Student: The target is a DUF1795 domain-containing protein from Sulfitobacter, with this sequence: MFRNFFAACLLSIFTQPVLAADVLPECSRAGPGLTFCAGADFTRIDKGQNKGISYWLHPKGFISKVLAEKGGALTVTQQAIEARIIEMIDARAGAVGQNFEFIDLDSRSINGAPFGTLTYRLAGPNKSTTVLHSYAALNGVLVQVLSQMSPRSTAEDAAALRHAHFAAVGALKPIGPEAEL

The starting minibinder is: MPEDVSSEVKSFAENLLRSLEEDGGPELAEEFRERLDRAEDEEEFREIIVELYDAAMLAYLNSD

Predicted starting complex, target first:
Amino acid sequence: MFRNFFAACLLSIFTQPVLAADVLPECSRAGPGLTFCAGADFTRIDKGQNKGISYWLHPKGFISKVLAEKGGALTVTQQAIEARIIEMIDARAGAVGQNFEFIDLDSRSINGAPFGTLTYRLAGPNKSTTVLHSYAALNGVLVQVLSQMSPRSTAEDAAALRHAHFAAVGALKPIGPEAEL
Amino acid sequence: MPEDVSSEVKSFAENLLRSLEEDGGPELAEEFRERLDRAEDEEEFREIIVELYDAAMLAYLNSD
């Protein structure tokens, strides 16, 4: 029986659609124990792997800030994530004052990890910008992703911002030292 | 200005400088342009861009 031949054919089929996979999405370190795997969709605009903060530019001019810190054995429940996001809403509202407008709080699982995502608007007298802020724990790494429009982005860009934000969140992968090679 | 900064990053920085000049005035935009021009490596250039982004966004939101 030629079972190994069928497995090889599946790998060849896998590698044949791989015209795109010969150009695998590039992964970069985004902080301690964290990689970012969305190569062609984002351009890195910092080198601060050691600082636990990285900045990623989307082709439409959106910036995603990724914060990563090793938090030890944080228990990852949906309720704990939501409680942390509520604390961050309070801190953010305090920092920006009456210009903060809450839009949405969304709780979902992304790549098997619970994420809470806050959507809010920062508003000036005649201008505003939309921000998405996600918080999660990924295998002992506390992660925040904050995605924001550029100045002079249009209202039509809000759906694209949301799409880009969740592409960034979905690109995060926790990694240990032995996986770095 | 570092040679190996991608055209996408340079274009982004120029757009931010233009926006900051319009919303925050020419003096602050020129200060950021001079800092970008003096940057010795890609890391310094990119750190200045992050500061520029924050400044441009704040000026935009506070503009009339």
């Amino acid at each position: 029986m030629f079972r190994n031949f069928f497995a090889a054919c599946l790998l060849s089929i896998f590698t044949q659609p791989v015209l795109a996979a010969d150009v695998l999405p590039e992964c970069s370190r985004a902080g301690p124990g964290l990689t970012f795997c969305a190569g062609a969709d984002f351009t890195r605009i910092d080198k601060g792997q050691n600082k636990g903060i990285s900045y990623w530019l989307h082709p439409k001019g959106f910036i995603s800030k990724v914060l990563a810190e090793k938090g030890g054995a944080l228990t990852v429940t949906q309720q704990a994530i939501e409680a942390r996001i509520i604390e961050m809403i309070d801190a953010r509202a305090g920092a920006v004052g009456q210009n903060f407008e809450f839009i949405d709080l969304d709780s979902r699982s992304i790549n098997g990890a619970p994420f809470g995502t806050l959507t809010y608007r920062l508003a000036g007298p005649n201008k505003s910008t939309t921000v998405l802020h996600s918080y999660a724990a990924l295998n002992g790494v506390l992660v925040q992703v904050l995605s924001q429009m550029s100045p002079r982005s249009t209202a039509e860009d809000a759906a694209a911002l949301r799409h880009a934000h969740f592409a960034a969140v979905g690109a995060l992968k926790p990694i240990g030292p032995e996986a770095e090679l | 200005m570092p040679e190996d900064v991608s055209s996408e990053v340079k274009s982004f920085a120029e757009n931010l400088l233009r926006s900051l000049e319009e919303d925050g005035g020419p003096e602050l935009a020129e200060e950021f342009r001079e800092r970008l021009d003096r940057a010795e490596d890609e890391e310094e250039f990119r750190e200045i861009i992050v500061e520029l982004y924050d400044a441009a966004m704040l000026a935009y939101l506070n503009s009339d």

Tutor: All structures here are computed, and every verdict on binding comes from a predicted interface score rather than a measurement.

Student: What does F12I/E47D do to the binder?

Tutor: The modelled interface deteriorates sharply. In the first helix, F12 lies against target L57 and I63, whereas isoleucine keeps L57 and meets G61 instead of I63. In the third helix, position 47 trades a salt bridge with target K51 for one with target K47. Losing the ring may leave a hydrophobic patch poorly covered, but the two effects cannot be separated.

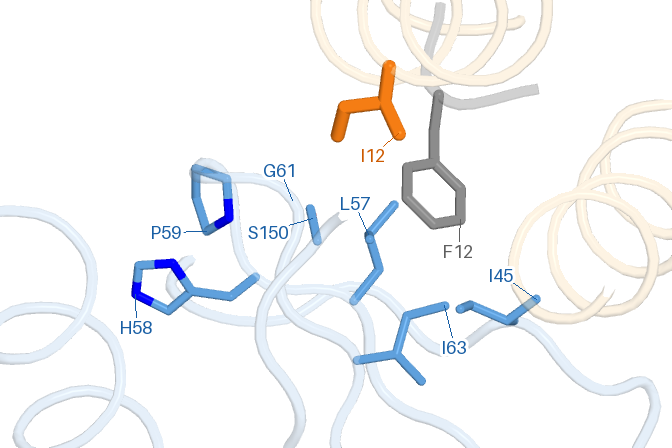
F12I beside target L57, G61 and I63, with the old side chain gray, the new one orange and target residues blue. These views use one predicted model apiece and draw its polar contacts as dashes; the text goes by what most predictions agree on, which may be fewer bonds.

Student: And Y60V?

Tutor: Predicted affinity is much lower. Near the end of the third helix, Y60 rests against target loop residues K127, P151 and R152. With valine, the binder has no reliable placement. A broad ring suits proline and the long stems of lysine and arginine, and valine probably cannot span them.

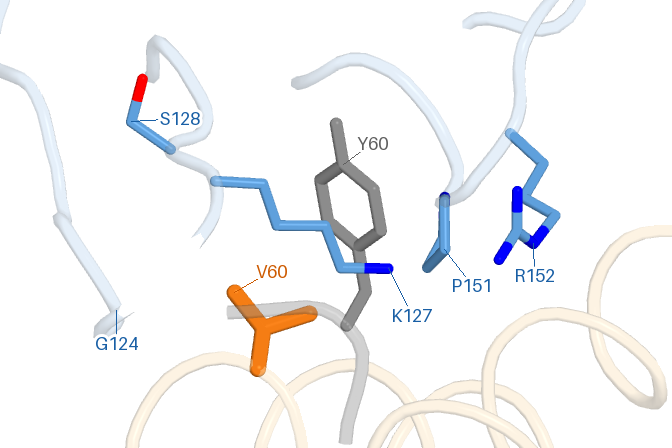
Y60V with target K127, P151 and R152.

Student: What about S6N/S11R, near the binder's N-terminus?

Tutor: Predicted binding is improved, and this mutant becomes the parent. Position 6 only grazes target T43 before and after, and neither residue at 11 holds a contact. Elsewhere, binder F12 gains target I45 while some hydrogen bonds disappear, but the contacts offer no clear explanation.

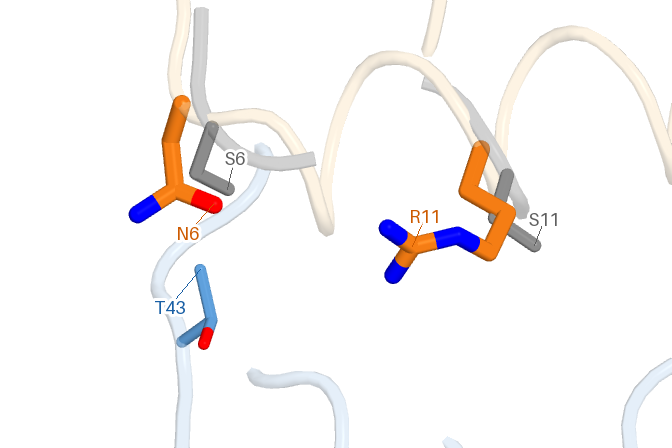
S6N/S11R with target T43.

Student: How does Y53H/L61F fare?

Tutor: It is far inferior by the score. Both positions are in the third helix. Y53 sits against target Y55, I63 and P151 and hydrogen-bonds to Q148, while L61 fits against target Q98, K127, S128 and T129. The mutant cannot be docked with confidence. Histidine may be too short or phenylalanine too bulky, or both.

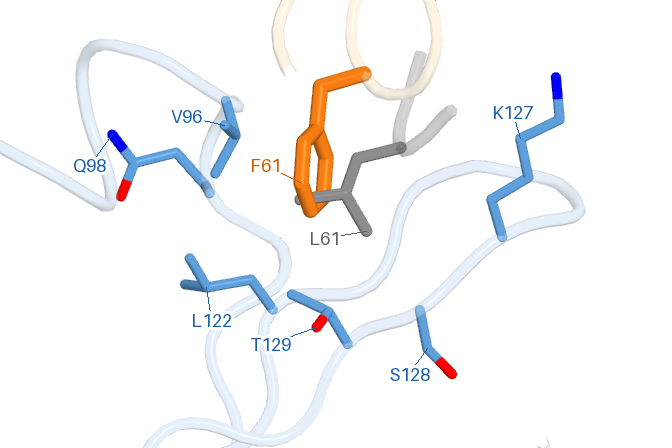
L61F among target Q98, K127, S128 and T129.

Student: What happens with V9I/F12N?

Tutor: The modelled interface deteriorates. I9 makes firmer contact with target T43 than valine does, but N12 only skims target L57 and its neighbors, giving up the ring's hold on I45, L57 and I63. A small polar amide probably suits that greasy surface poorly, although V9I may contribute.

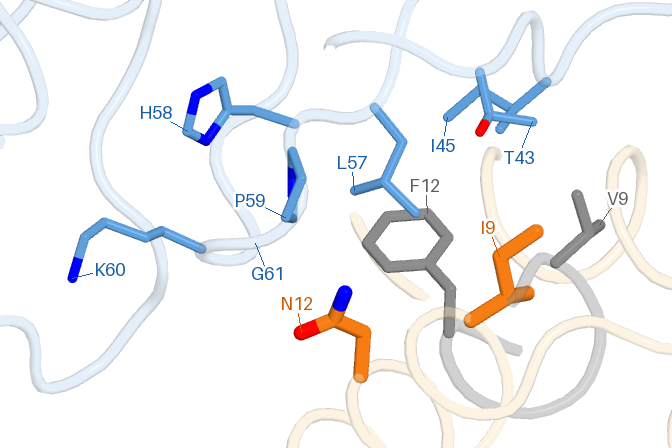
V9I/F12N with target T43, I45 and L57.

Student: What does E8H give, in the same helix?

Tutor: Lower predicted affinity. E8 hardly reaches the target, while histidine leans on target L57 and P59 and hydrogen-bonds to the H58 backbone. However, binder F12 loses target I45, and binder Y53 loses target Y55. The new contacts may come at the expense of more useful ones.

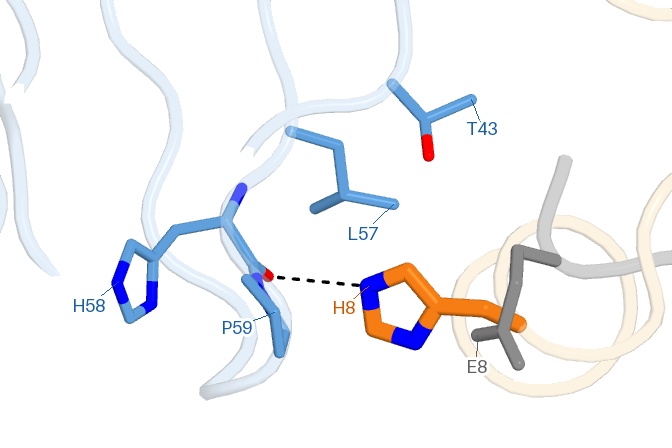
E8H beside target L57, H58 and P59.

Student: And R18N/L61P?

Tutor: Predicted binding is greatly reduced, and no dependable complex emerges. R18 only brushes target R152 in the parent, whereas L61 is well seated against the target's K127 to T129 stretch. Proline removes that leucine and tends to break helices, making it the likelier cause, though it is not isolated.

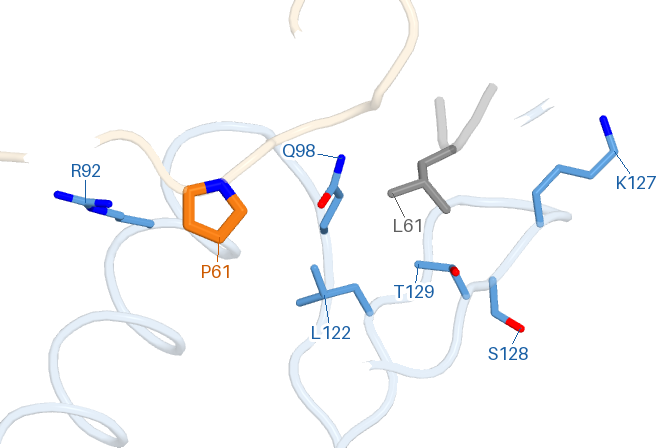
L61P placed on the parent's pose, near target Q98, K127, S128 and T129.

Student: What if the charge is reversed with E47R?

Tutor: The score is about level, so the parent stays. Binder E47 forms a salt bridge with target K47, while arginine makes only glancing contact with target D46 and Q49. That bridge appears dispensable, perhaps because exposed charges are already well satisfied by water.

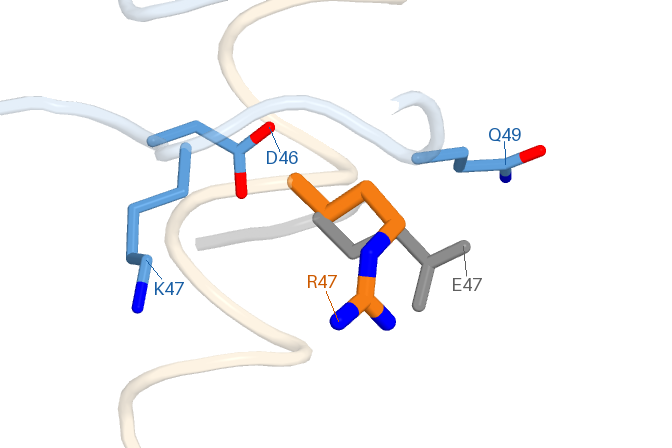
E47R with target D46, K47 and Q49.

Student: How about N6V/Y60N?

Tutor: This mutant is inferior by the score. Valine loses the faint contact of N6 with target T43. N60 retains target P151 but lets go of K127, which tyrosine also covers. That is consistent with a need for a large side chain at 60, though position 6 changes too.

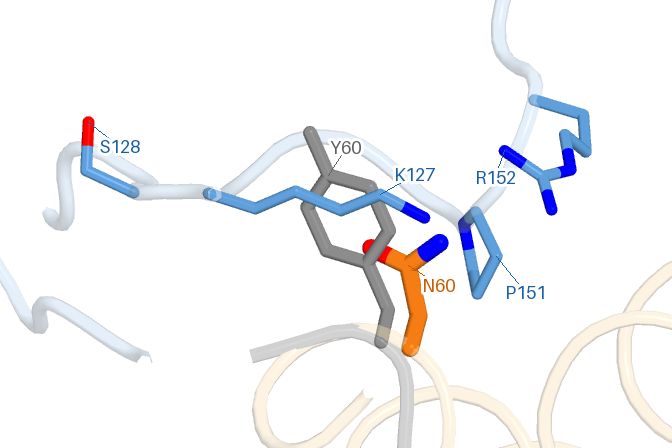
Y60N near target K127, P151 and R152.

Student: What does R18I do in the first helix?

Tutor: The modelled interface improves, so R18I joins the parent. Arginine is only marginally in touch with target R152, and isoleucine has no lasting target contact. Removing a positive charge near R152 might help, but the contacts themselves do not explain the gain.

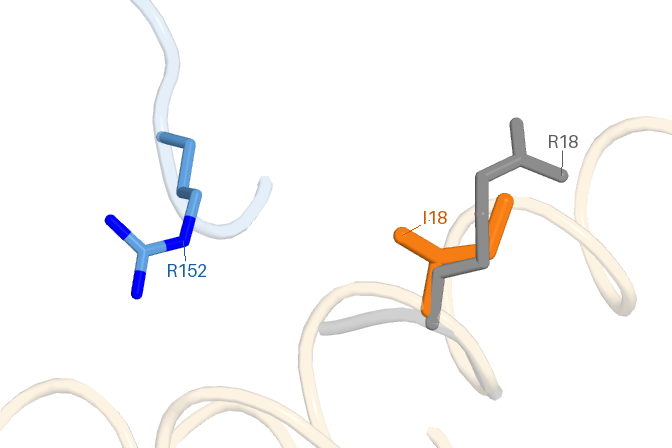
R18I and target R152.

Student: And D64N, at the binder's C-terminus?

Tutor: Predicted affinity is lower. Aspartate sits loosely by target N126 and K127. Asparagine gains a hydrogen bond to N126, but binder Y53 loses target Y55 and binder Y60 loses target R152. Those losses, or the removal of a negative charge near K127, may outweigh the new bond.

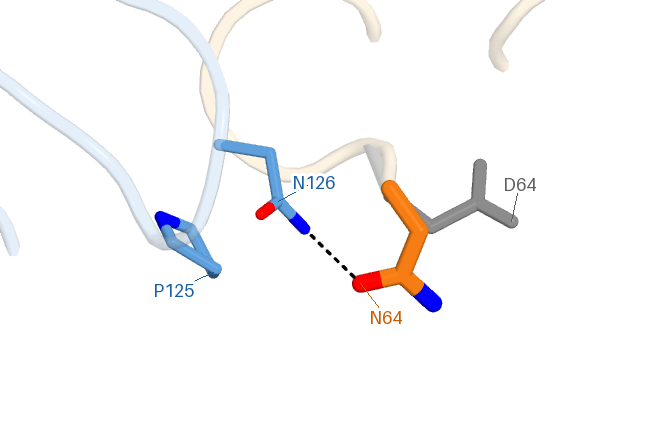
D64N next to target P125 and N126.

Student: What comes of L58I/L61A?

Tutor: A large drop in predicted binding. Position 58 touches target V96 with either side chain. L61 nestles against target Q98, S128 and T129, whereas alanine scarcely reaches the surface. An underfilled site at 61 is the more plausible cause, although isoleucine could also affect the helix.

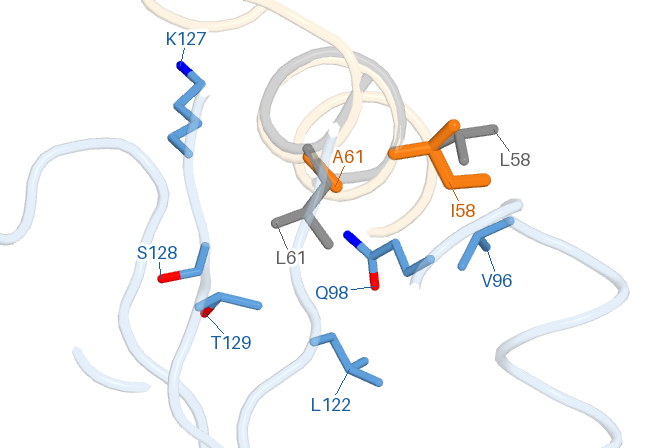
L58I/L61A with target V96, Q98, S128 and T129.

Student: What about Y53A?

Tutor: The modelled interface deteriorates severely. Alanine keeps just a trace of contact with target I63, losing Y55 and the hydrogen bond to Q148. Binder residues 46, 49 and 50 also lose contacts with target I45 and D46. Tyrosine seems to anchor the helix, offering a ring to the nonpolar strand residues and a hydroxyl to the glutamine.

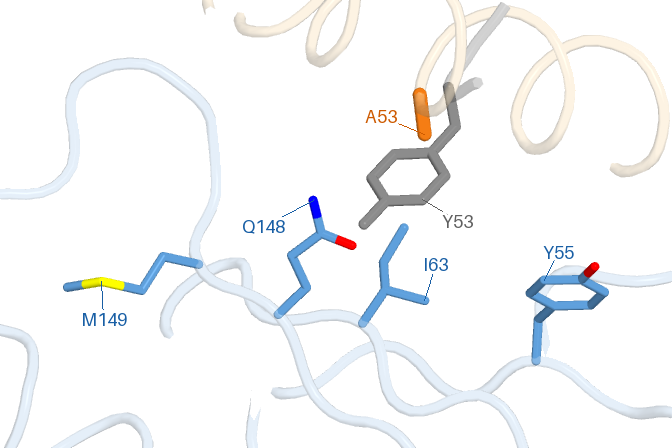
Y53A with target Y55, I63 and Q148.

Student: And L61R?

Tutor: By the score, it is far inferior. Arginine comes near target L122, K127, T129 and Q148 without settling against any, and leucine's snug fit is gone. This single substitution shows that position 61 matters in the model. A long, positive side chain is probably a poor match for a compact site beside target K127.

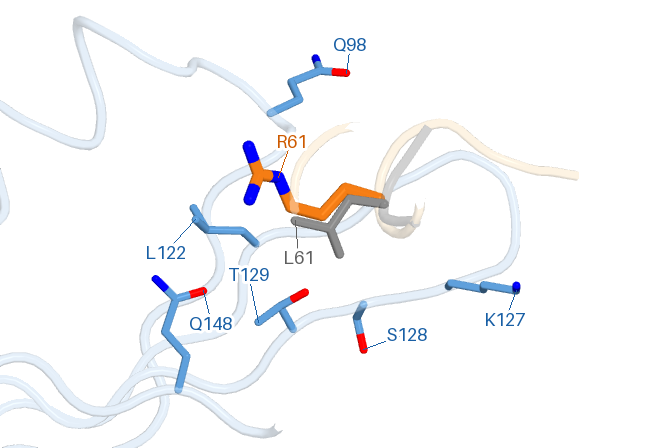
L61R among target L122, K127, T129 and Q148.

Student: How does R46Y/V50I do, in the third helix?

Tutor: Predicted affinity is higher, and both substitutions are carried forward. Y46 gives up arginine's hydrogen bonds to the target backbone at R44 and I45, yet still lies along target I45, D46 and K47. I50 keeps target Y55 and contacts I45 in place of D46. Better nonpolar coverage of I45, or less positive charge near K47, could explain it, but neither substitution can take the credit alone.

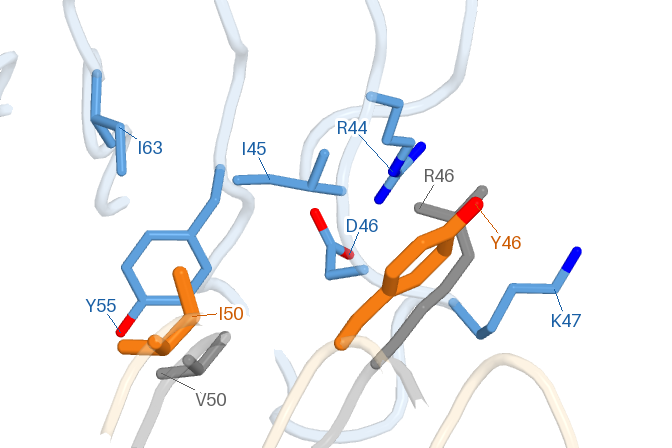
R46Y/V50I against target I45, D46, K47 and Y55.

Student: What about E47T/L61T?

Tutor: Predicted binding is essentially unchanged, and the parent is kept. T47 hydrogen-bonds to target Q49 just as glutamate does. T61 preserves leucine's contacts with target K127, S128 and T129 and adds a hydrogen bond to Q98. So this site seems to accept a compact, branched side chain even when it is polar.

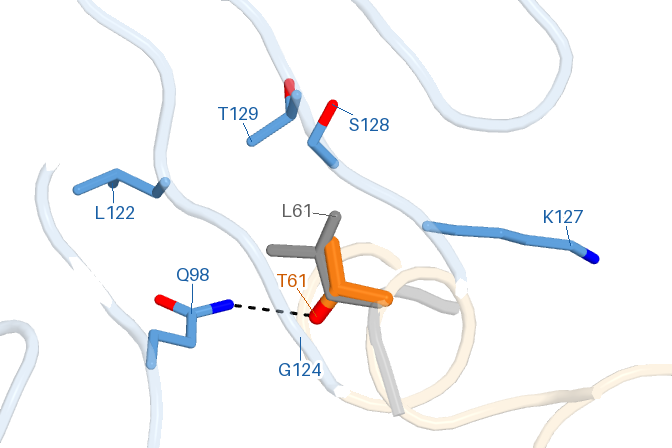
L61T with target Q98, K127, S128 and T129.

Student: And E43Q/I50A?

Tutor: The modelled interface deteriorates. Binder position 43 lies against target K47 and Q49 either way, but alanine at 50 loses target I45 and Y55. The missing hydrophobic bulk is the likelier explanation, though the lost charge at 43 may count as well.

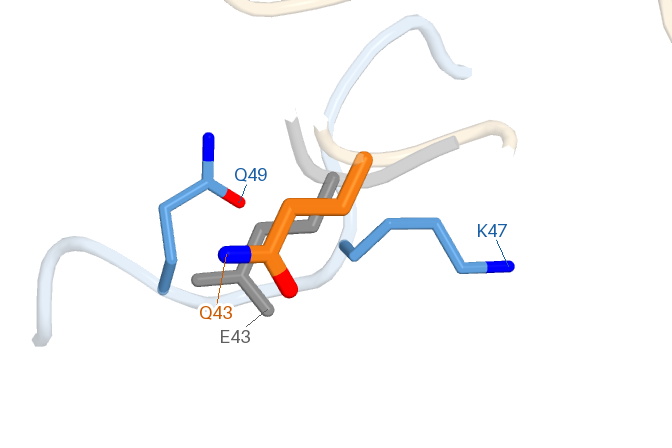
E43Q beside target K47 and Q49.

Student: What happens with D23H/E42Y?

Tutor: Predicted affinity is about the same, so neither is adopted. H23 loses aspartate's salt bridge with target R152 and only approaches K127. Y42 stays against target K47 without glutamate's salt bridge. These charge pairs seem to contribute little, unless the tyrosine makes up for them.

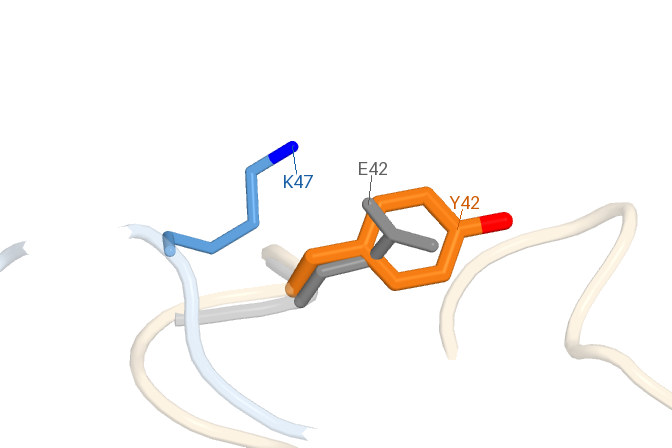
E42Y with target K47.

Student: Which design is best overall?

Tutor: The one carrying S6N/S11R/R18I/R46Y/V50I. Its modelled interface is confident and far superior to the starting one by the score. Its sequence is: MPEDVNSEVKRFAENLLISLEEDGGPELAEEFRERLDRAEDEEEFYEIIIELYDAAMLAYLNSD

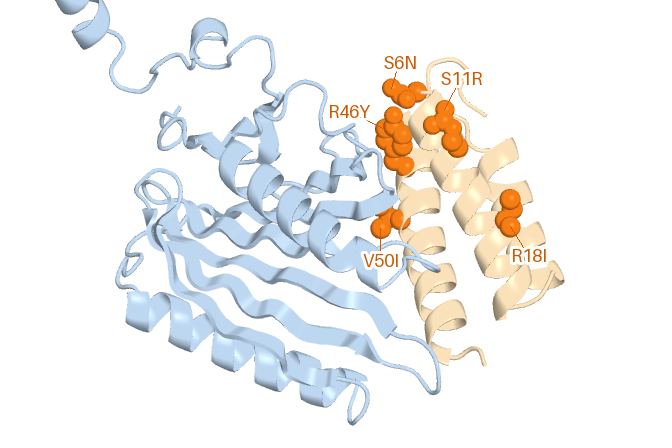
The final complex, with the target pale blue, the binder pale orange and side chains that differ from the start as orange spheres.

Student: So what does this target want from a binder?

Tutor: The predictions favor well-fitted side chains along the third helix, supported by the first. The clearest evidence is for tyrosine at 53, reaching target I63 and Q148, tyrosine at 60, across target K127, P151 and R152, and leucine at 61, against target K127 to T129. Threonine also appears acceptable at 61.

Paired substitutions suggest keeping phenylalanine at 12 over target L57 and I63, with tyrosine at 46 and isoleucine at 50 around target I45. Binder M57 and L16 also meet target P151, but their importance is untested. Away from the close contacts, the predictions prefer isoleucine to arginine at 18 and the N6/R11 pair, for unclear reasons, while the salt bridges at 23, 42 and 47 look replaceable.

They argue against shrinking 53 or 60 and against arginine at 61. Less directly, they disfavor smaller residues at 12 and 50, and alanine, proline or phenylalanine at 61. They also warn against gaining a peripheral hydrogen bond, as E8H and D64N do, while the aromatic anchors lose contact.